Our target is a trigger factor C-terminal domain-containing protein, or possibly one domain of it. The site is largely helical, with many acidic side chains among hydrophobic ones.

Here is the target: MQILEEVAKALNIDQEGLQKESLKTFLEKELRNTEAEIYKIAVKHGIRSILELDEKLKRREVTEEDIMDDFMELDYLESRKDKLLKVMEKIK

And here is our starting binder, an antibody Fv: VH: QVQLVQSGAEVKKPGASVKVSCKASGYTFTKDFIHWVRQAPGQGLEWMGRINPKNGEAKYAPRLQDRVTMTRDTSTSTVYMELSSLRSEDTAVYYCARFLHLSDDGKDVWGQGTTVTVSS VL: DVVMTQSPLSLPVTLGQPASISCKSSQSLLGRYGYFFFNWFQQRPGQSPRRLIYKGSNRLSGVPDRFSGSGSGTDFTLKISRVEAEDVGVYYCMQALRGSYTFGQGTRLEIK

A model of the two together, with the target as the first chain:
């Protein structure tokens, strides 16, 4: 808060606007990073989502030993993406 | 027929090590994790860790990671669990098991258990 | 570390009556599409354990339909609609979040 106020004053810009734009930029960067990590796993397994990975597992096209770490990571990343999108809606 | 056969009972002194074997048959050995689970007399189940038989990578329960080592020999379809620096509280039945977490392929199997007794 | 706490620890039940076993985790085990990183196991007297339920609610083949599992992220329930003599044993919940697995303490089901 104190640093945000000092930057706004030094640059002659609205403090409330600076705060909102800074949060948007941070969240957009986090979303891009999350989507990039999702894409890496998706390409590796030829899937569009964790649902498709789970379907491959049910059909025995992959084994748990081969995909377990990626399954856990993809579950986390997809959940994080949804959370980031929800938080970004609140800033609009 | 899917089967896990474990090595026989062991009696050890405190401070020693024990190595329990678990031989798999009736399925493709390298396709699924093998878990190790122990049960002290009159107590509940404790997950010790799992090994990926395909590449030998293992993950251990945090409380045991300094004392447990899991290995495999693909030529004999056998996994091993070695527990070092034994204490009296390590007295238990030790199971190897093949079970999945996210699915069911009808091939879940547990070994018969290996009793390890640690006494002075 | 994910802590799994079962209740009750002892459950005497009359044959033919329902039974309910609770398990609480210290962290949410909820997955993306309503599944859970959560299993139920049964151990009959003198036998090795066996898996009953995976992903919180999916019965393994050969498990009777009187068994059902449900959950809400941190709170999980195993129900037996009508207890039979063969259901005597100890029931364990297990979490498998982040590749480090933990059993609950167990619930001993006995016929009264």
């Amino acid at each position: 808060m104190q640093i945000l106020e000092e930057v706004a004053k030094a640059l002659n810009i609205d403090q409330e606007g600076l705060q909102k734009e800074s949060l948007k930029t941070f969240l957009e960067k986090e979303l891009r990073n999350t989507e990039a990590e999702i894409y890496k796993i998706a390409v590796k397994h030829g899937i569009r989502s964790i649902l498709e990975l789970d379907e491959k597992l049910k059909r025995r096209e992959v084994t748990e030993e081969d995909i377990m770490d990626d399954f856990m990571e993809l579950d986390y990343l997809e959940s994080r993406k949804d959370k980031l999108l929800k938080v970004m809606e609140k800033i609009k | 027929q899917v089967q896990l056969v474990q090595s026989g009972a062991e009696v050890k002194k405190p401070g020693a090590s024990v190595k329990v074997s678990c031989k798999a048959s009736g399925y493709t050995f390298t396709k699924d994790f093998i878990h190790w689970v122990r049960q002290a007399p009159g107590q509940g189940l404790e997950w010790m860790g799992r090994i990926n038989p395909k590449n030998g990578e293992a993950k251990y329960a945090p409380r045991l990671q300094d004392r447990v080592t899991m290995t495999r020999d693909t030529s004999t379809s056998t996994v091993y669990m070695e527990l070092s620096s034994l204490r009296s509280e390590d007295t238990a039945v030790y199971y190897c098991a093949r079970f999945l977490h996210l699915s069911d392929d009808g091939k879940d199997v547990w070994g018969q258990g290996t009793t390890v007794t640690v006494s002075s | 570390d994910v802590v799994m706490t079962q209740s009750p620890l002892s459950l005497p039940v009359t044959l033919g009556q329902p039974a309910s076993i609770s398990c609480k985790s210290s962290q949410s085990l909820l997955g993306r599409y309503g599944y859970f990183f959560f299993n139920w196991f049964q151990q009959r007297p003198g036998q090795s354990p066996r898996r009953l339920i995976y992903k919180g609610s999916n019965r393994l083949s050969g498990v009777p339909d009187r068994f059902s599992g449900s959950g809400s992220g941190t709170d999980f329930t195993l129900k037996i609609s009508r207890v039979e003599a063969e259901d005597v044993g100890v029931y364990y919940c297990m979490q498998a979040l982040r590749g480090s697995y933990t059993f609950g303490q167990g619930t001993r089901l006995e016929i009264k």

Every structure and outcome I describe is computed, not measured. Numbering runs sequentially along each chain. Binder residues are labelled heavy or light, and the rest belong to the target. Each trial modifies the baseline, our best design so far.

## Trial 1: Heavy 31

One would expect the heavy p.Lys31Pro variant to bind more tightly than the starting design. Both residues only graze target Glu65 from CDR-H1. Elsewhere, Glu65 gains a salt bridge to heavy Arg98 and loses contacts with heavy Asp32 and Asn52. The benefit may be indirect, perhaps from proline stiffening the loop. We carry it forward.

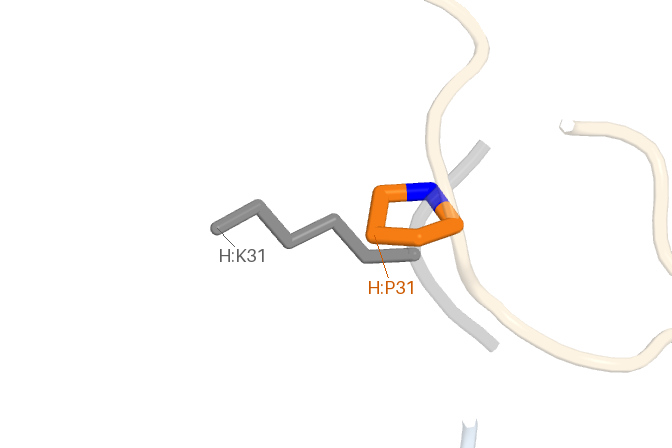
Heavy p.Lys31Pro, with the old binder overlaid on the new pose: old side chain gray, new orange, and target residues, blue in other close-ups, too distant to draw. Only one of the repeated predictions is pictured each time, with dashes for its possible hydrogen bonds; the text goes by what most predictions agree on, which may be fewer bonds.

## Trial 2: Heavy 103, light 99

Here's my read on heavy p.Ser103Leu + light p.Gly99Asn: a predicted loss in affinity. Leucine still rests against target Leu57, but both of serine's hydrogen bonds to Glu64 disappear. Light Asn99 finds no lasting partner. I suspect the missing bonds, though either substitution could be responsible.

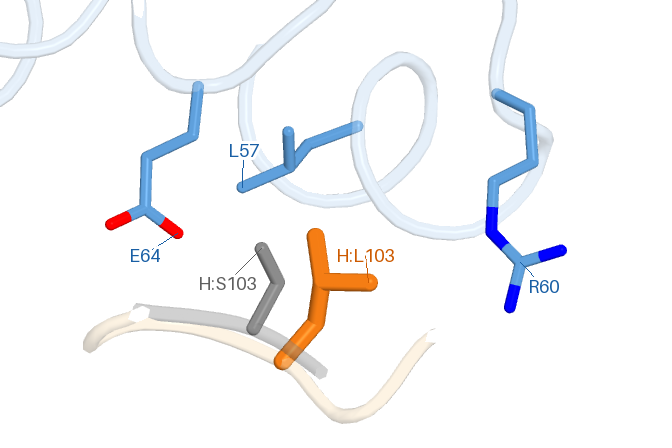
Heavy p.Ser103Leu with target Leu57, Arg60 and Glu64.

## Trial 3: Position 98 in both chains

The predicted affinity of heavy p.Arg98Tyr + light p.Arg98Lys comes out behind the baseline. Neutral tyrosine cannot keep the salt bridge to target Glu65, while light 98 skims Met72 either way. Losing a positive charge beside an acidic surface may hurt, but that change isn't isolated.

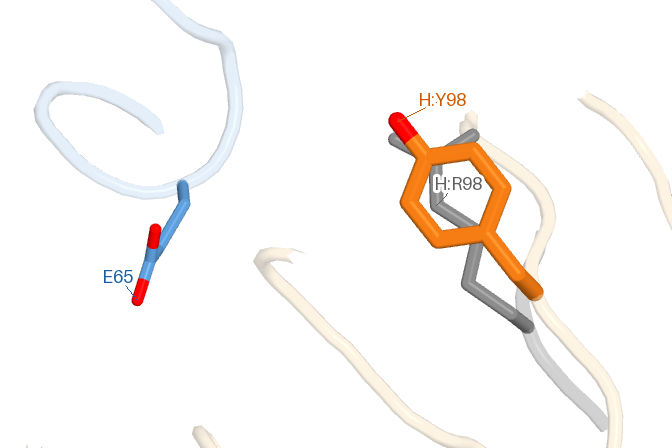
Heavy p.Arg98Tyr with target Glu65.

## Trial 4: Heavy 102

Applied to the baseline, heavy p.Leu102Met is predicted to disfavor binding. This CDR-H3 position keeps its backbone hydrogen bond to target Glu64 and its packing against Glu64 and Phe71, although heavy Arg98 loses its salt bridge. Perhaps flexible methionine costs more to hold still than branched leucine.

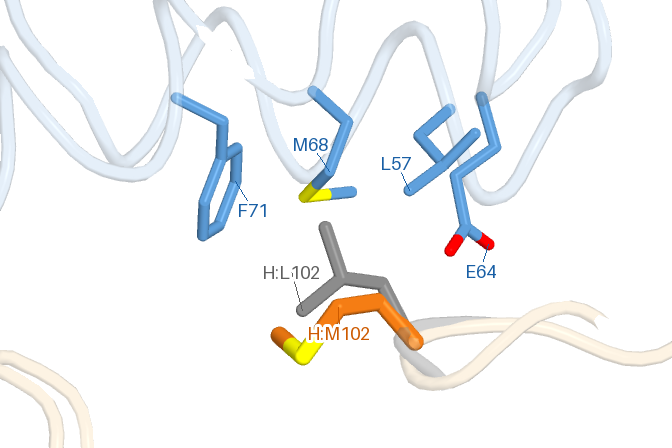
Heavy p.Leu102Met among target Leu57, Glu64, Met68 and Phe71.

## Trial 5: Light 96

The short version for light p.Ala96Leu: likely no change in modelled binding. Leucine reaches from CDR-L3 to pack against target Met72, which alanine only brushes. Packing also appears elsewhere, but heavy Arg98 lets go of Glu65, so the effects may cancel. The baseline stays.

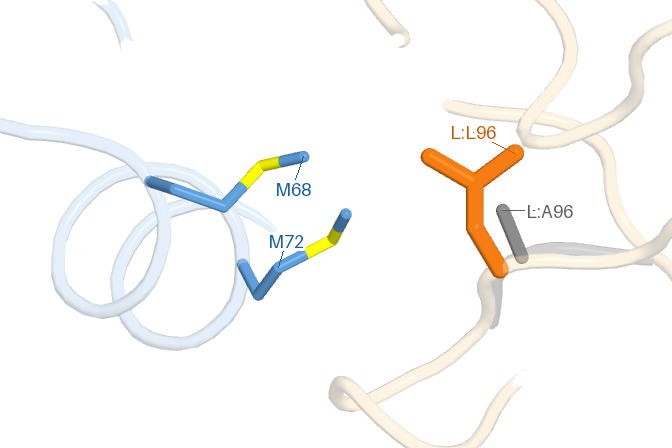
Light p.Ala96Leu with target Met68 and Met72.

## Trial 6: Heavy 103

The heavy p.Ser103Ala substitution reduces predicted affinity. Packing against target Leu57 and the backbone hydrogen bond to Glu64 both survive. Only the hydroxyl's bond to Glu64 goes, which suggests that this small polar group matters in this baseline.

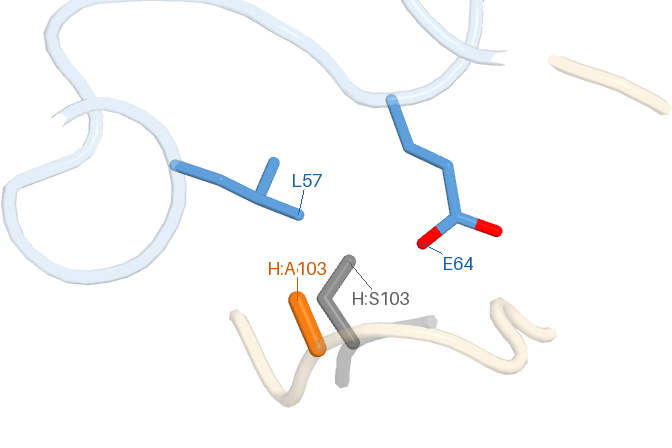
Heavy p.Ser103Ala with target Leu57 and Glu64.

## Trial 7: Heavy 50

One would expect heavy p.Arg50Tyr to bind far more weakly than the baseline. This CDR-H2 arginine forms a salt bridge with target Asp69, which tyrosine cannot replace. That is a plausible cause, but the variant can't be placed reliably, so its contacts are unknown.

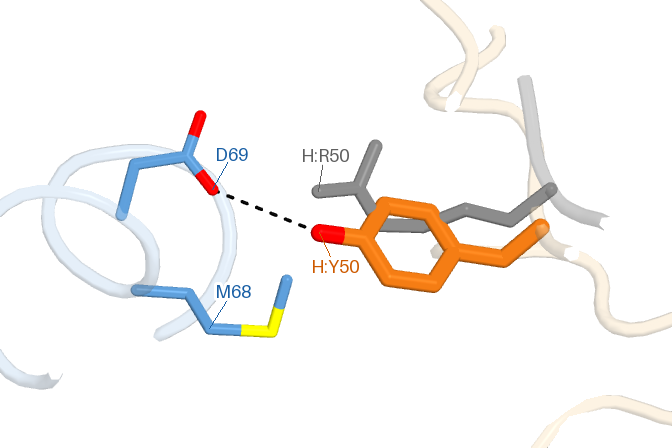
Heavy p.Arg50Tyr with target Met68 and Asp69.

## Trial 8: Arginines and aromatics

My read on heavy p.Asp32Arg + light p.Gly31Arg + light p.Ala96Tyr + light p.Gly99Phe: probably no real difference in computed affinity. Heavy 32 sheds a negative charge near target Glu65, light Arg31 pairs with Asp75, and both rings lean on Met72. However, light Arg32 and Tyr35 lose their hydrogen bonds to target Asp75, possibly offsetting those gains. We keep none of these.

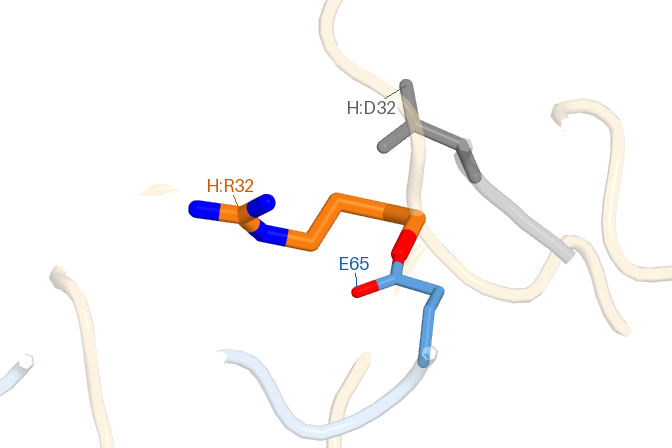
Heavy p.Asp32Arg with target Glu65.

## Trial 9: Light 33

Set against the baseline, the modelled affinity of light p.Tyr33Phe comes out behind. Either ring sits against target Ile50 and Leu51, so the contacts don't explain the drop. With only a hydroxyl removed, my guess is that this CDR-L1 position prefers some polarity.

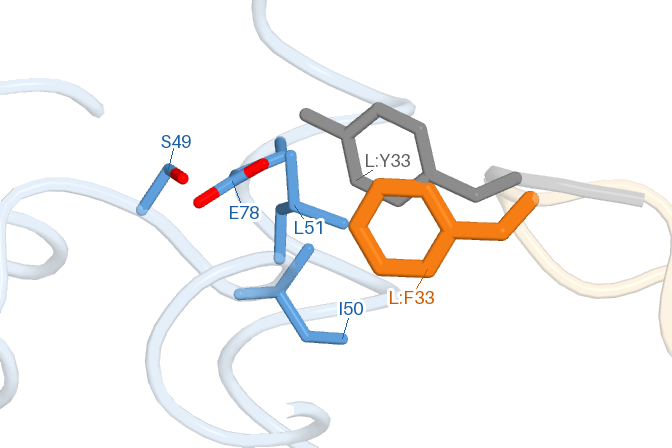
Light p.Tyr33Phe with target Ser49, Ile50, Leu51 and Glu78.

## Trial 10: Four loops

Applied together, heavy p.Asp32Tyr + heavy p.His101Ile + light p.Tyr33His + light p.Ala96Leu are predicted to favor binding. Heavy Tyr32 removes a likely repulsion from target Glu65. Heavy Ile101 keeps the backbone bond to Glu64 and gives Met68 a more hydrophobic neighbor. Light His33 retains Leu51 but loses Ile50, and light Leu96 hardly reaches Met72.

Notice that heavy Arg98 loses its salt bridge and heavy Ser103 its bonds to Glu64, so those contacts appear dispensable here. No single substitution can claim the credit, and all four enter the baseline.

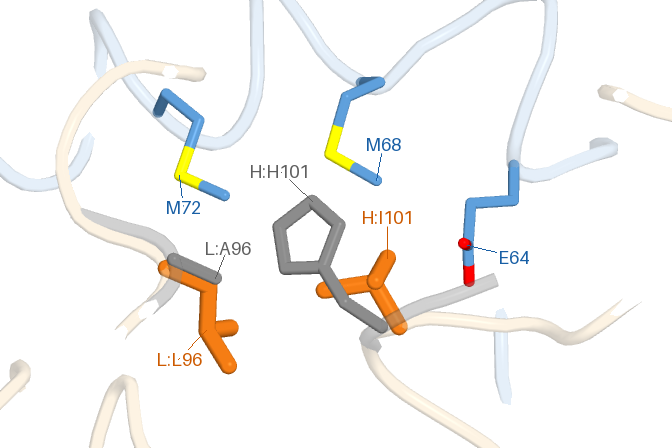
Heavy p.His101Ile + light p.Ala96Leu with target Glu64, Met68 and Met72.

## Trial 11: Heavy 100 and the light loops

The short version for heavy p.Leu100His + light p.Arg32Tyr + light p.His33Tyr + light p.Gly99Asn: no change expected. Light 32 gives up salt bridges to target Glu78 and Asp82. In possible compensation, heavy His100 hydrogen-bonds to Glu65, light Asn99 does so to Asp69, and light Tyr33 spreads across Ser49, Ile50 and Leu51. The baseline stands.

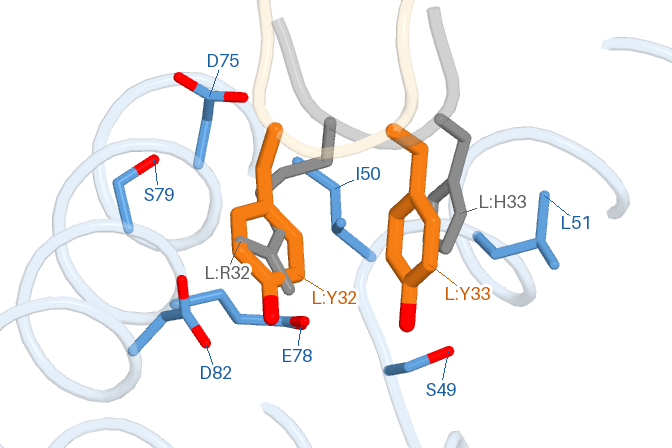
Light p.Arg32Tyr + light p.His33Tyr with target residues including Ile50, Leu51, Glu78 and Asp82.

## Trial 12: Heavy 31 and 104

The heavy p.Pro31Asp + heavy p.Asp104Pro substitutions enhance predicted affinity. Two glancing contacts become backbone hydrogen bonds: heavy Asp31 to target Glu65, despite their like charges, and heavy Pro104 to Arg60. Heavy Asn52 also engages Glu65. Proline may steady CDR-H3, though we can't separate the contributions. Both go forward.

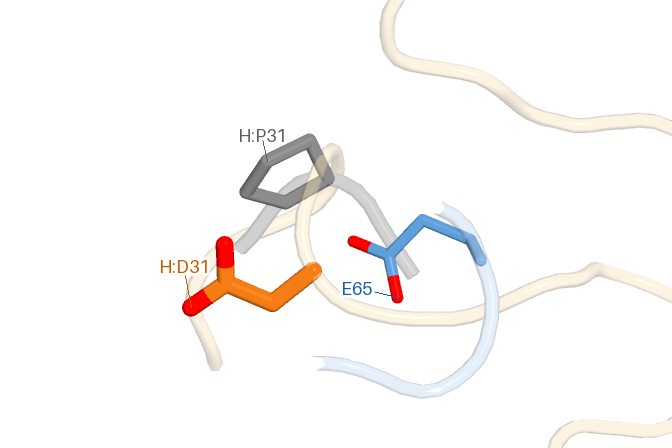
Heavy p.Pro31Asp with target Glu65.

## Trial 13: CDR-H3 and CDR-L1

One would expect heavy p.Leu102Asn + heavy p.Asp105Gln + light p.Arg32Thr + light p.His33Trp to bind far more weakly. No trustworthy pose emerges, so we have only the old contacts. Heavy 102 turns polar beside target Leu57, Met68 and Phe71, light 32 loses the charge that pairs with Asp82, and light 33 grows bulkier beside Ile50, Asp54 and Phe71. Any of these could hurt, while heavy Asp105 has only marginal contact with Arg60 to lose.

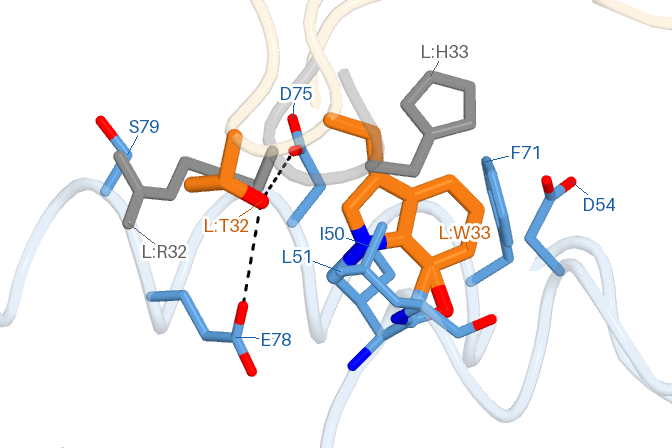
Light p.Arg32Thr + light p.His33Trp with target residues including Ile50, Asp54, Phe71 and Asp75.

## Trial 14: Light 32

Here's my read on light p.Arg32Tyr alone: a predicted loss in affinity. Tyrosine preserves the backbone bond to target Asp75, but merely packs against Asp82 where arginine forms a salt bridge. Light Tyr35 also loses a hydrogen bond to Lys58. Charge seems useful here, and the companion substitutions in trial 11 may mask its loss.

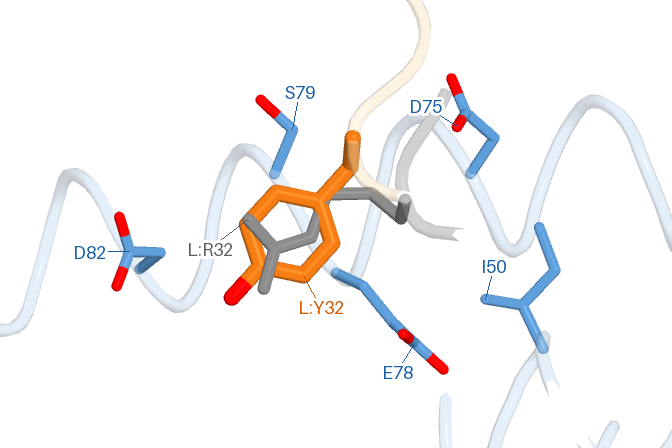
Light p.Arg32Tyr with target Ile50, Asp75, Glu78, Ser79 and Asp82.

## Trial 15: CDR-H1 and CDR-H3

The computed affinity of heavy p.Tyr32Asp + heavy p.Leu100His + heavy p.Ile101His + heavy p.Pro104Asp comes out behind the baseline. Heavy His100 still lies against target Glu64, and heavy His101 adds a hydrogen bond to it. But heavy 104 loses its backbone bond to Arg60, and heavy 32 still only brushes Glu65. The lost bond, or two extra negative charges facing an acidic site, may outweigh the gain.

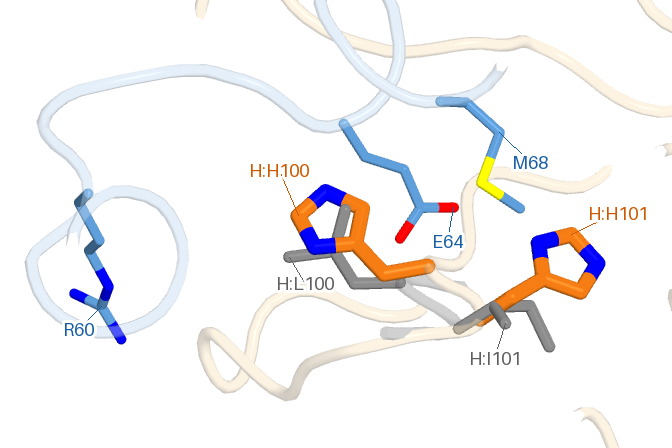
Heavy p.Ile101His + heavy p.Leu100His with target Arg60, Glu64 and Met68.

## The resulting design

Our best design comes from trial 12: VH: QVQLVQSGAEVKKPGASVKVSCKASGYTFTDYFIHWVRQAPGQGLEWMGRINPKNGEAKYAPRLQDRVTMTRDTSTSTVYMELSSLRSEDTAVYYCARFLILSPDGKDVWGQGTTVTVSS VL: DVVMTQSPLSLPVTLGQPASISCKSSQSLLGRHGYFFFNWFQQRPGQSPRRLIYKGSNRLSGVPDRFSGSGSGTDFTLKISRVEAEDVGVYYCMQLLRGSYTFGQGTRLEIK

It carries heavy p.Lys31Asp + p.Asp32Tyr + p.His101Ile + p.Asp104Pro and light p.Tyr33His + p.Ala96Leu. Its predicted binding is far better than the starting design's, with moderate confidence in the interface.

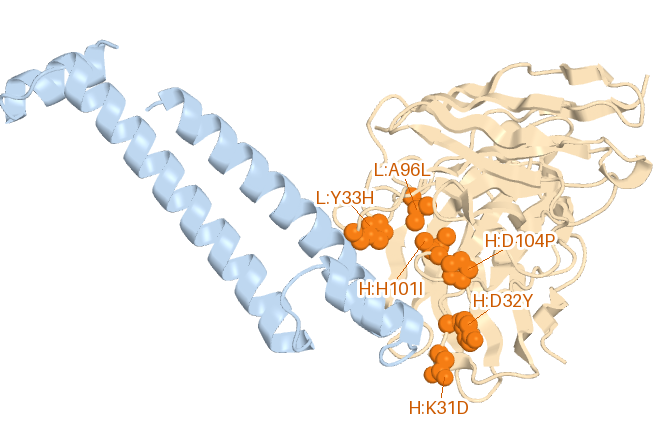
The final complex, target pale blue and binder pale orange, with side chains that differ from the start as orange spheres.

So what does this target want? The predictions favor a hydrophobic center: heavy Ile101 against target Met68, heavy Leu102 against Leu57, Met68 and Phe71, and phenylalanines at heavy 33 and light 37. Around it, they favor arginines facing acids, heavy 50 at target Asp69 and light 32 at Asp82. They also lean toward a polar ring at light 33, serine at heavy 103 and, less certainly, proline at heavy 104, with CDR-H3 making backbone hydrogen bonds to target Arg60 and Glu64.

They argue against trading those arginines for tyrosine, replacing heavy Leu102 even with methionine, or stripping polarity from heavy 103 or light 33. Extra bulk against target Met72 brings no predicted gain by itself.